# A Minibinder on the Helix and Strands of MraZ

A leucine sits near the start of a short helix in MraZ, a transcriptional regulator from Chlorobaculum tepidum. Its hydrocarbon side chain has charged neighbours, with glutamates on either side and an arginine one turn along. This helix and the nearby strands and loops formed the site for a three-helix minibinder of 67 residues.

Target sequence: MPGFIGREQHSVDEKGRLLIPARFRRRFLLQENDPATGAPSRSPVLYVFKADDGSLELYEPSVWSEKEQQLLKLSDFNPDERLLTTMIYARLDQTELDRSGRIALSREMLDHAGIVKDAVIIGANAKMTVWEPLRLERLLSDNASRFAPLANRYI

Starting binder: SPELEKAKAYVREKFEELLELFQQGALTAEKTISYAERYAVAMSKDGEPSPEIQEILDEFIALIRSQ

This is the structural model for those sequences.
């Protein structure tokens, strides 16, 4: 399955809805039928994770399910593992892709990312990330000198 | 009004961030001005900044262009 690749800037409307790039939506539309019945699904669902860096991460259900299986291996009887599970699910929410190609972002999601109007959506292969434009510019500027060392170490 | 003062504070905060990025060489003057216009519009009705917000924007654009 081709990954999400690209960067686009879009505006959040008065209802808190953000357009998902058409090239990313094409992947969702191809997977929208219910495999058990063959019938069209009602609306594609996306999971929204409020990441520590101030971005929002958007996951398809199948990708989130794989991460969830790793979480299910954690023990409720281990206090650290229980705490981690709680923190992850406290940062998780879901939204639906509507017929106009938009997702709703709650006030909590927008506040987490510092988004008032404009947002940048970046494809990150298995997921999409959503950024406030200046937060992204600051991240890239503050870490510009680190790219070559990091790339050399891990690629 | 409290809404206007909040909008002015937000715009001024963003313009300070923009100025820093511009002075560090992270943004060109044209990109900096483009962002400033977008933030001013974000705090507007119908895509038109209030006169007070427009004044803040005009002063910022003049500052950036003077560099």
């Amino acid at each position: 399955m081709p990954g999400f690749i690209g960067r686009e800037q879009h505006s959040v409307d008065e209802k808190g809805r953000l357009l998902i790039p058409a090239r990313f939506r094409r992947r969702f539309l191809l997977q929208e039928n219910d495999p058990a019945t063959g019938a069209p699904s009602r609306s594609p669902v996306l999971y929204v994770f409020k990441a520590d860096d101030g971005s929002l991460e958007l996951y398809e259900p199948s990708v989130w399910s794989e991460k969830e299986q790793q979480l299910l291996k954690l023990s409720d009887f281990n206090p650290d593992e229980r705490l981690l599970t709680t923190m992850i699910y406290a940062r998780l929410d879901q939204t639906e892709l509507d017929r106009s190609g938009r997702i709703a972002l709650s006030r909590e999601m927008l506040d987490h990312a510092g988004i008032v109007k404009d947002a940048v959506i970046i494809g990150a292969n298995a997921k999409m990330t959503v950024w406030e434009p200046l937060r992204l510019e600051r991240l890239l500027s503050d870490n510009a000198s680190r790219f070559a060392p990091l790339a050399n170490r891990y690629i | 009004s409290p809404e206007l003062e909040k909008a002015k504070a937000y715009v001024r905060e963003k313009f300070e961030e923009l100025l820093e990025l511009f002075q560090q060489g992270a943004l060109t003057a044209e990109k900096t001005i483009s962002y400033a216009e977008r933030y001013a519009v974000a705090m507007s009705k119908d895509g038109e900044p209030s006169p007070e917000i427009q004044e803040i924007l005009d002063e910022f654009i003049a500052l950036i262009r003077s560099q």

None of these binders was made or assayed, so every structure and binding effect is a prediction. Each candidate was built from the best design so far, called the incumbent, and compared with it.

## The face of the target helix

The first candidate, E20W+L21R, changed the binder's first helix, where Glu20 formed a salt bridge with target Arg138 and Leu21 lay against target Glu137 and Arg138. This sequence was predicted to bind far more loosely than the starting design. No reliable complex emerged. Removing an acid and adding a positive charge beside the target's arginine probably turned attraction into repulsion, although the bulky tryptophan may have contributed.

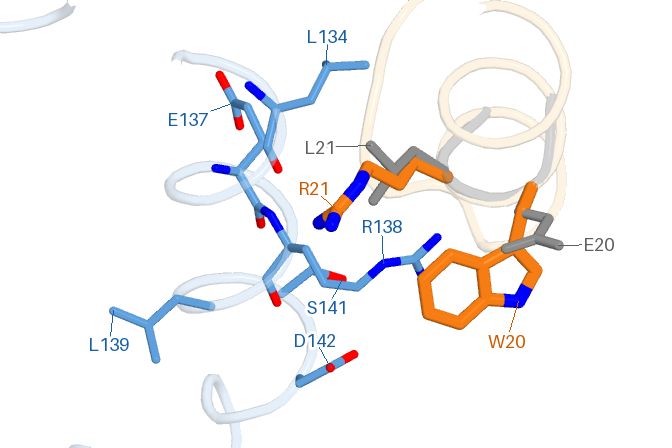
E20W+L21R, overlaid on the earlier pose near target Glu137 and Arg138, with old side chains gray, new ones orange and target residues blue. Throughout, dashed lines are the polar contacts of just the one model drawn; the description keeps to bonds found in a majority of the models.

Y10V+Y35F replaced two binder tyrosines. Tyr10, in the first helix, rested on target Val116. Tyr35, in the second, covered target Pro133, Leu134 and Glu137 and hydrogen-bonded to that glutamate. After these edits, predicted affinity was much lower, and the binder had no well-defined position. Valine has less reach than tyrosine and phenylalanine lacks its hydroxyl, so either could have been responsible.

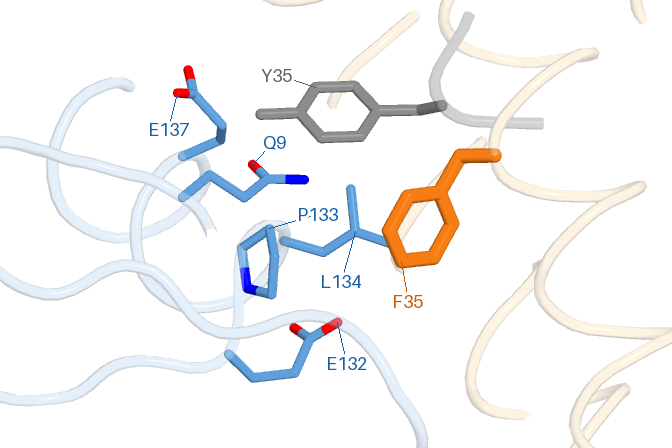
Y35F beside target Pro133, Leu134 and Glu137.

L21V+K45D shortened binder Leu21, which touched target Glu137 and Arg138, and reversed the charge of Lys45, a loop residue with no lasting target contact. The computed effect on binding was an improvement, and this candidate became the incumbent. Val21 kept only the Arg138 contact. Binder Tyr39 gained a hydrogen bond to the backbone of target Leu134, while binder Tyr35 lost its packing on Leu134 and binder Ala42 left target Lys117. A small resettling of the interface may have helped, but neither edit could be credited alone.

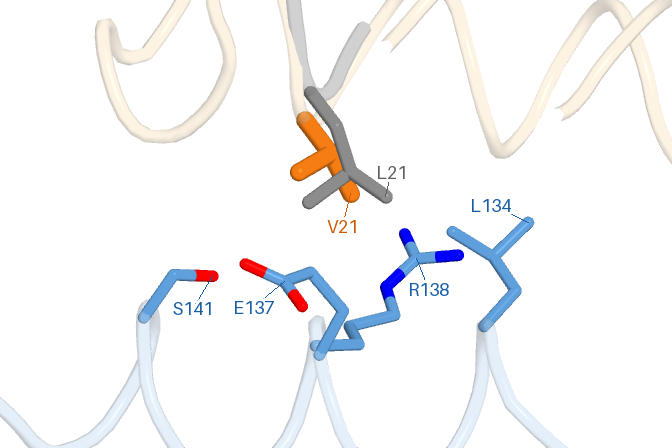
L21V beside target Leu134, Glu137 and Arg138.

## Around target Val116 and Leu134

E17R+A42E altered binder Glu17, which grazed target Leu134 and Arg138, and Ala42, which sat against target Val116 from the second helix. Following these edits, the target was expected to be bound far worse than by the incumbent, and no convincing pose was found. Arg17 may have been repelled by the target's Arg138, while Glu42 would have put a charge against a nonpolar valine.

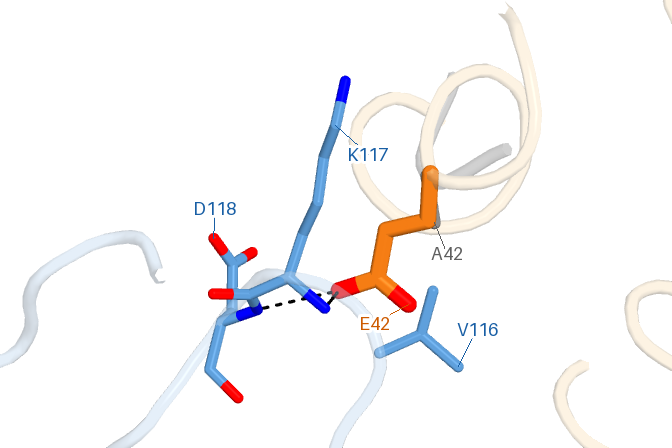
A42E beside target Val116, Lys117 and Asp118.

L18M+E20Q+Y35V touched three binder contacts: Leu18 on target Leu134, the Glu20 salt bridge to target Arg138, and Tyr35 on target Pro133. The sequence containing them bound much more loosely in the prediction, with no settled placement. Glutamine cannot form a salt bridge, valine cannot span what an aromatic ring does, and methionine is more flexible than leucine. These costs could not be separated.

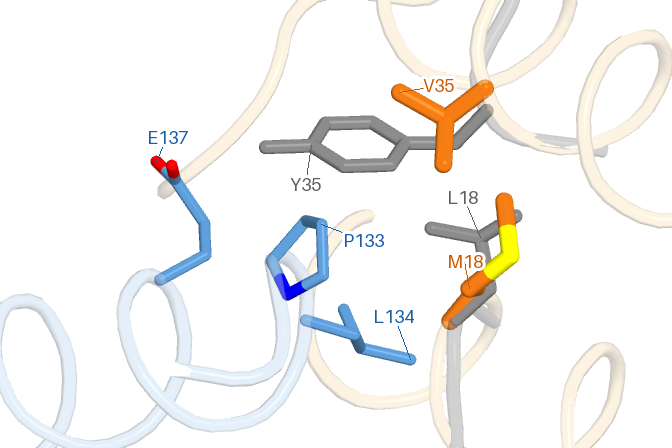
Y35V and L18M, overlaid on the earlier pose beside target Pro133, Leu134 and Glu137.

S1N+Y10F+I56L removed the hydroxyl from binder Tyr10, the partner of target Val116, and changed the terminal Ser1 and third-helix Ile56, neither in steady contact. Afterwards, modelled affinity was far lower. Phe10 still met Val116, but binder Lys14 lost its salt bridge to target Glu132, and binder Tyr39 lost both its packing on Glu132 and its hydrogen bond to the target's Leu134 backbone. The hydroxyl may have helped organize these neighbours, or I56L may have shifted the helices.

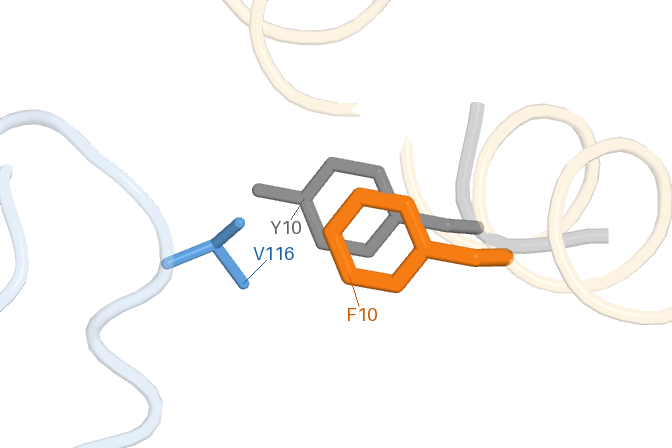
Y10F beside target Val116.

K14E+L18I+A26R changed binder Lys14, paired with target Glu132; Leu18, resting on target Leu134; and loop residue Ala26, which brushed target Glu137 and Ser141. The predicted effect was a large reduction in binding, and no trustworthy complex formed. The charge reversal offered the simplest explanation, since it would set one acid against another. Isoleucine also branches closer to the backbone than leucine and may have fitted poorly.

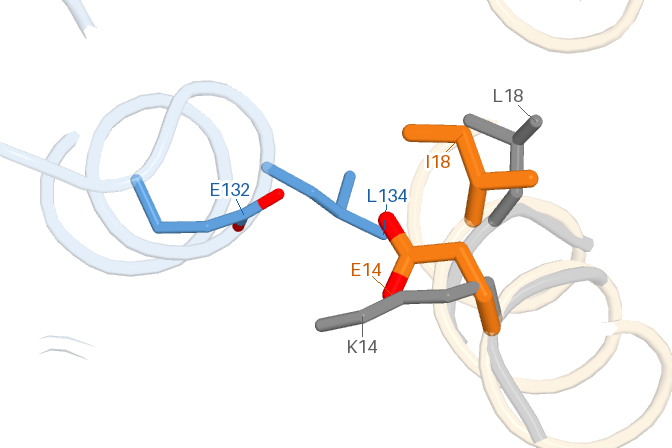
K14E+L18I, overlaid on the earlier pose beside target Glu132 and Leu134.

R12E+V21L reversed the charge of binder Arg12, a first-helix residue without steady target contact, and restored leucine where Val21 touched target Arg138. With these edits the target was predicted to be bound better, and the candidate became the incumbent. Leu21 reached target Leu134 as well as Arg138, plausibly burying more nonpolar surface, while Glu12 stayed clear. This design differed from the start only by R12E and K45D, suggesting that residues outside the interface had mattered indirectly.

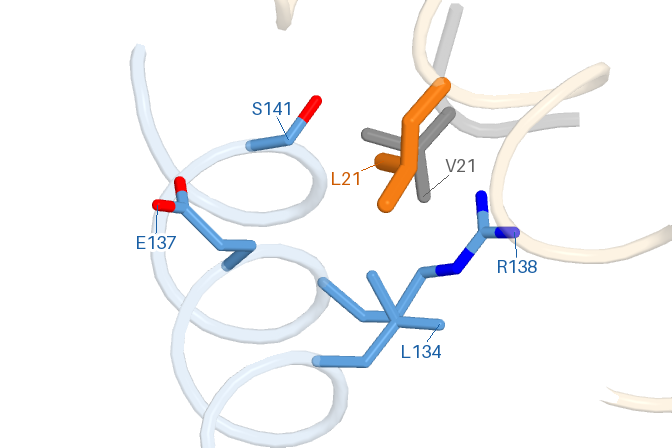
V21L beside target Leu134 and Arg138.

## The polar edges of the site

E17R+A26L+R38Q replaced binder Glu17, now lying on target Leu134; Ala26, just touching target Ser141; and Arg38. From the second helix, that arginine reached the target's strands, hydrogen-bonding to Ser11 and forming a salt bridge with Asp118. This sequence was predicted to bind far more loosely and had no dependable pose. Glutamine is shorter than arginine and uncharged, so it probably could not maintain that link. E17R, seen again, remained another suspect.

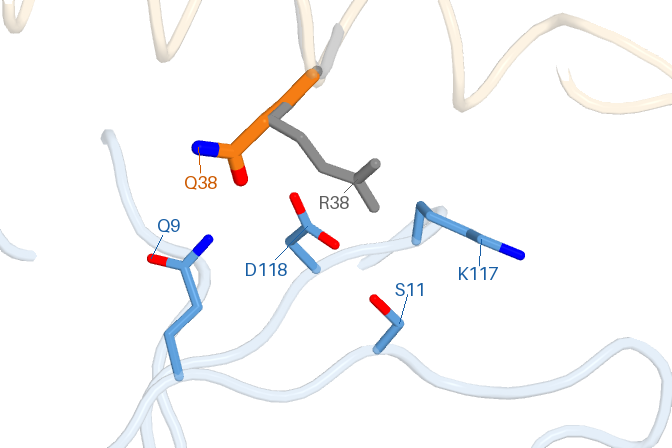
R38Q, overlaid on the earlier pose beside target Ser11 and Asp118.

R38H+A42Q changed the same binder Arg38, with its links to target Ser11 and Asp118, and Ala42, which skimmed target Val116 and Lys117. After these edits, computed affinity was much lower. His38 scarcely reached Asp118, whereas Gln42 lay against Lys117 and hydrogen-bonded to Asp118. The new neutral contacts apparently did not repay the loss of a long, charged side chain that bridged two strands.

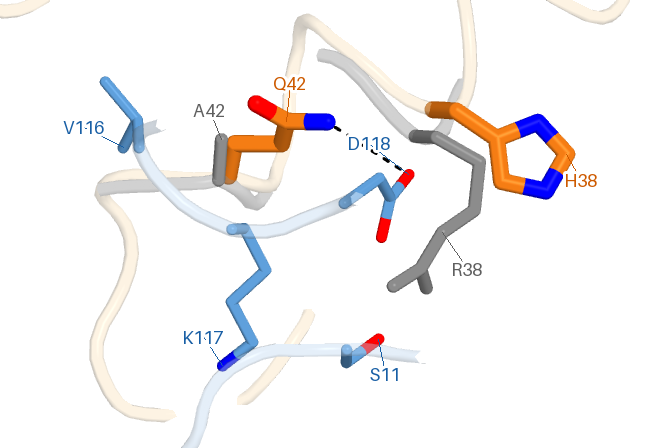
R38H+A42Q beside target Ser11, Lys117 and Asp118.

Q24R+E37R+E55K changed binder Gln24, which hydrogen-bonded to target Arg138 from the end of the first helix, and two glutamates in the other helices that made no persistent contact. The modelled effect on binding was an improvement, so all three edits passed into the incumbent. Arg24 formed a hydrogen bond with target Ser141 and a salt bridge with target Asp142. It also came close to the like charge of Arg138, on which binder Leu21 no longer packed. The new polar links probably outweighed these costs, though Arg37 and Lys55, still out of contact, could have helped indirectly.

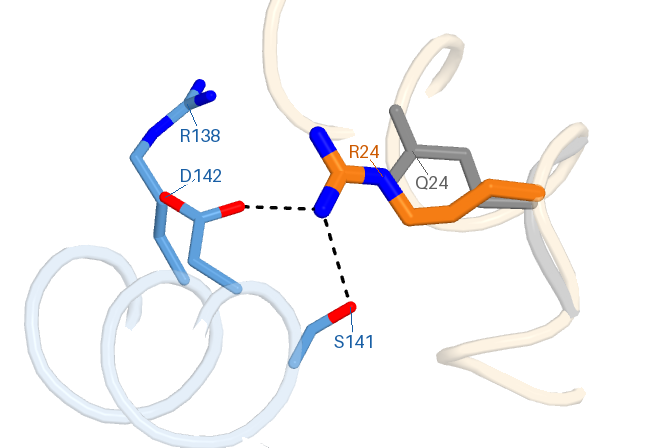
Q24R beside target Arg138, Ser141 and Asp142.

A26I+M43Y enlarged two binder loop residues: Ala26, at the fringe of target Ser141, and Met43, lying on target Val116. The target was expected to be bound about as well as by the incumbent, which was retained. Ile26 packed against Ser141, and Tyr43 and binder Ala42 both met Val116. However, binder Arg24 and Arg38 lost their hydrogen bonds to target Ser141 and Ser11, respectively, and binder Tyr35 stopped packing on target Glu137. The gains and losses seemed to cancel.

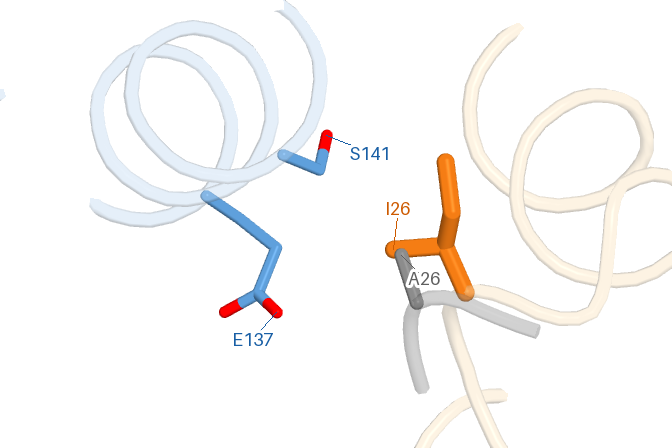
A26I beside target Glu137 and Ser141.

## The nonpolar contacts and their tyrosines

Y10W+L18D replaced binder Tyr10, on target Val116, and Leu18, on target Leu134. The sequence containing this pair was predicted to bind far more loosely, and its position on the target was uncertain. Burying aspartate against leucine strips water from a charge without offering it a partner, which was a likely penalty. The larger ring of Trp10 may have added crowding.

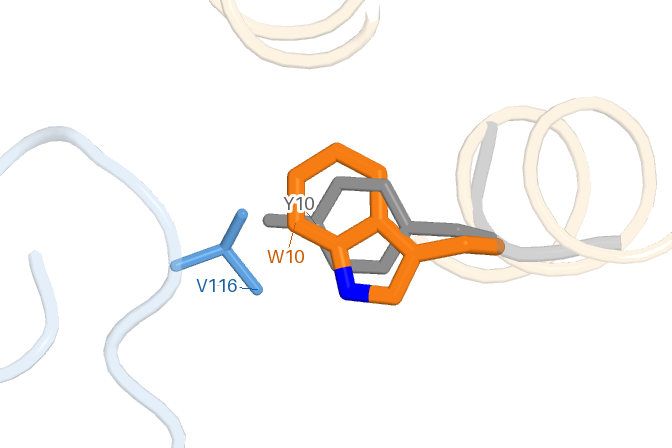
Y10W, overlaid on the earlier pose beside target Val116.

L27Y+A42Y put aromatic rings in place of binder Leu27, a loop residue against target Glu137, and Ala42, in glancing contact with target Val116 and Lys117. After these edits, predicted affinity fell steeply, and no credible arrangement was found. One or both positions may have lacked room for tyrosine, but there were no new contacts to confirm this.

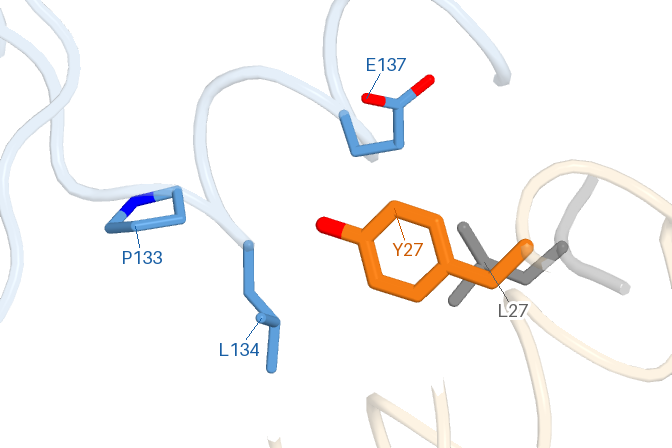
L27Y beside target Pro133, Leu134 and Glu137.

L18D+L27M exchanged the binder leucines that lay on target Leu134 and Glu137, respectively. The computed effect was a large reduction in binding, again without a reliable pose. Methionine is a fairly conservative substitute for leucine, so suspicion fell mainly on the charge at position 18, although that edit was never tried alone.

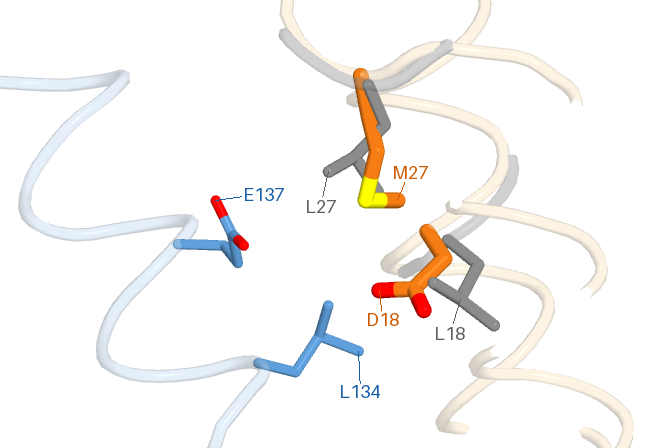
L18D+L27M, overlaid on the earlier pose beside target Leu134 and Glu137.

L18S+Y39I changed two binder residues that met target Leu134. Leu18 packed against it, while second-helix Tyr39 lay on both it and target Glu132, hydrogen-bonding to Glu132 and to the Leu134 backbone. Following these edits, the target was predicted to be bound far worse, in no clearly defined orientation. Small, polar serine probably left the leucine poorly covered, and isoleucine could supply neither tyrosine's ring nor its hydroxyl.

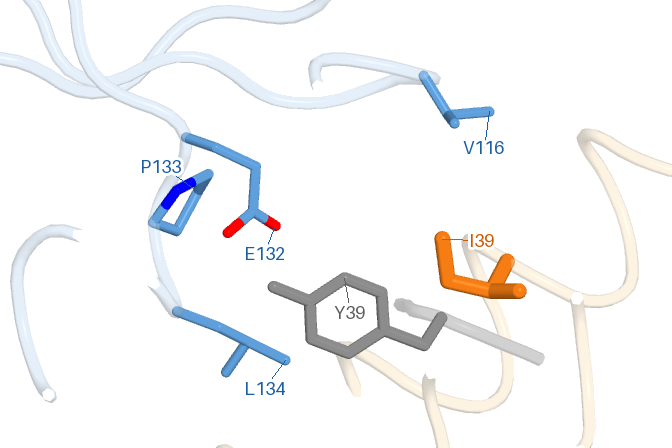
Y39I beside target Glu132, Pro133 and Leu134.

Y35L+Y39F removed both of these second-helix hydroxyls. Binder Tyr35 had packed on target Pro133 and Glu137 and hydrogen-bonded to the latter, while Tyr39 had held target Glu132 and Leu134. This sequence bound much more loosely in the model. Leu35 only brushed target Gln9 and Leu134, and Phe39 lay on target Asp118, Pro133 and Leu134. Binder Tyr10 gained contacts with target Lys117 and Asp118, but binder Arg38 lost its links to target Ser11 and Asp118, and binder Arg24 its bond to target Ser141. Such broad rearrangement suggested that the two tyrosines had helped fix the binder's orientation.

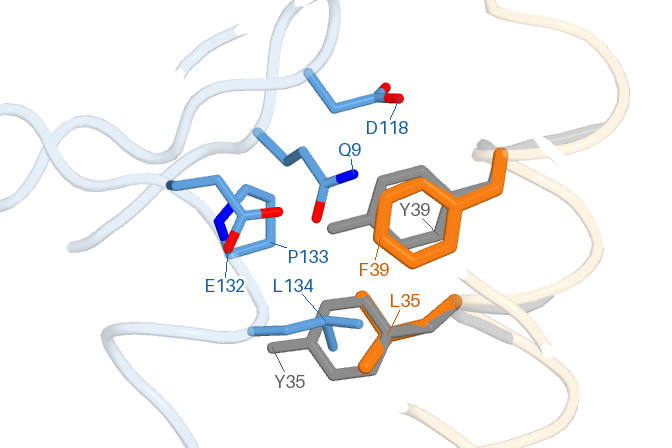
Y35L+Y39F beside target Glu132, Pro133 and Leu134, with the old binder overlaid on the new pose.

E17D+Y35L shortened binder Glu17, which rested on target Leu134, and again replaced Tyr35 over target Pro133 and Glu137. After these edits, predicted affinity was lower, though less drastically than with the preceding pair. Asp17 kept the Leu134 contact and added a salt bridge to target Arg138, on which binder Leu21 packed once more. Leu35 hardly reached Pro133 and made no bond to Glu137, a loss that probably exceeded those gains.

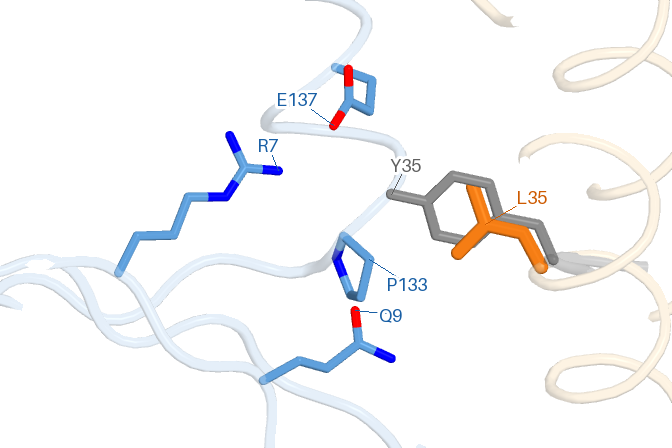
Y35L beside target Pro133 and Glu137.

## What the site asked of a binder

The best design was the incumbent established by Q24R+E37R+E55K, which also carried R12E and K45D. It had a confidently modelled interface and was predicted to bind far better than the starting design.

Final binder: SPELEKAKAYVEEKFEELLELFQRGALTAEKTISYARRYAVAMSDDGEPSPEIQKILDEFIALIRSQ

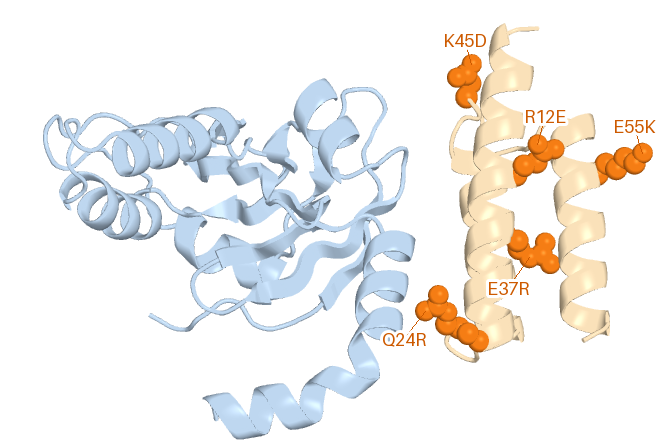
The whole final complex, with the target pale blue, the binder pale orange and side chains that differ from the start as orange spheres.

The predictions favored nonpolar cover for target Leu134, supplied chiefly by binder Leu18, Leu21 and Tyr39. They favored tyrosine at binder positions 35 and 39, where rings packed and hydroxyls engaged target Glu137, Glu132 and the Leu134 backbone. Binder Tyr10 and Met43 covered target Val116, and Leu27 lay against target Glu137.

Around this centre they favored complementary charges: binder Lys14 for target Glu132, Glu20 for Arg138, Arg24 for Asp142 and Ser141, and Arg38 for Asp118 and Ser11. Because edits always came in groups, these preferences remained inferences. The changes they argued against were polar residues at binder position 18, arginine at 17 or 21, large side chains at 42, and any substitution that gave up an established salt bridge or tyrosine hydroxyl.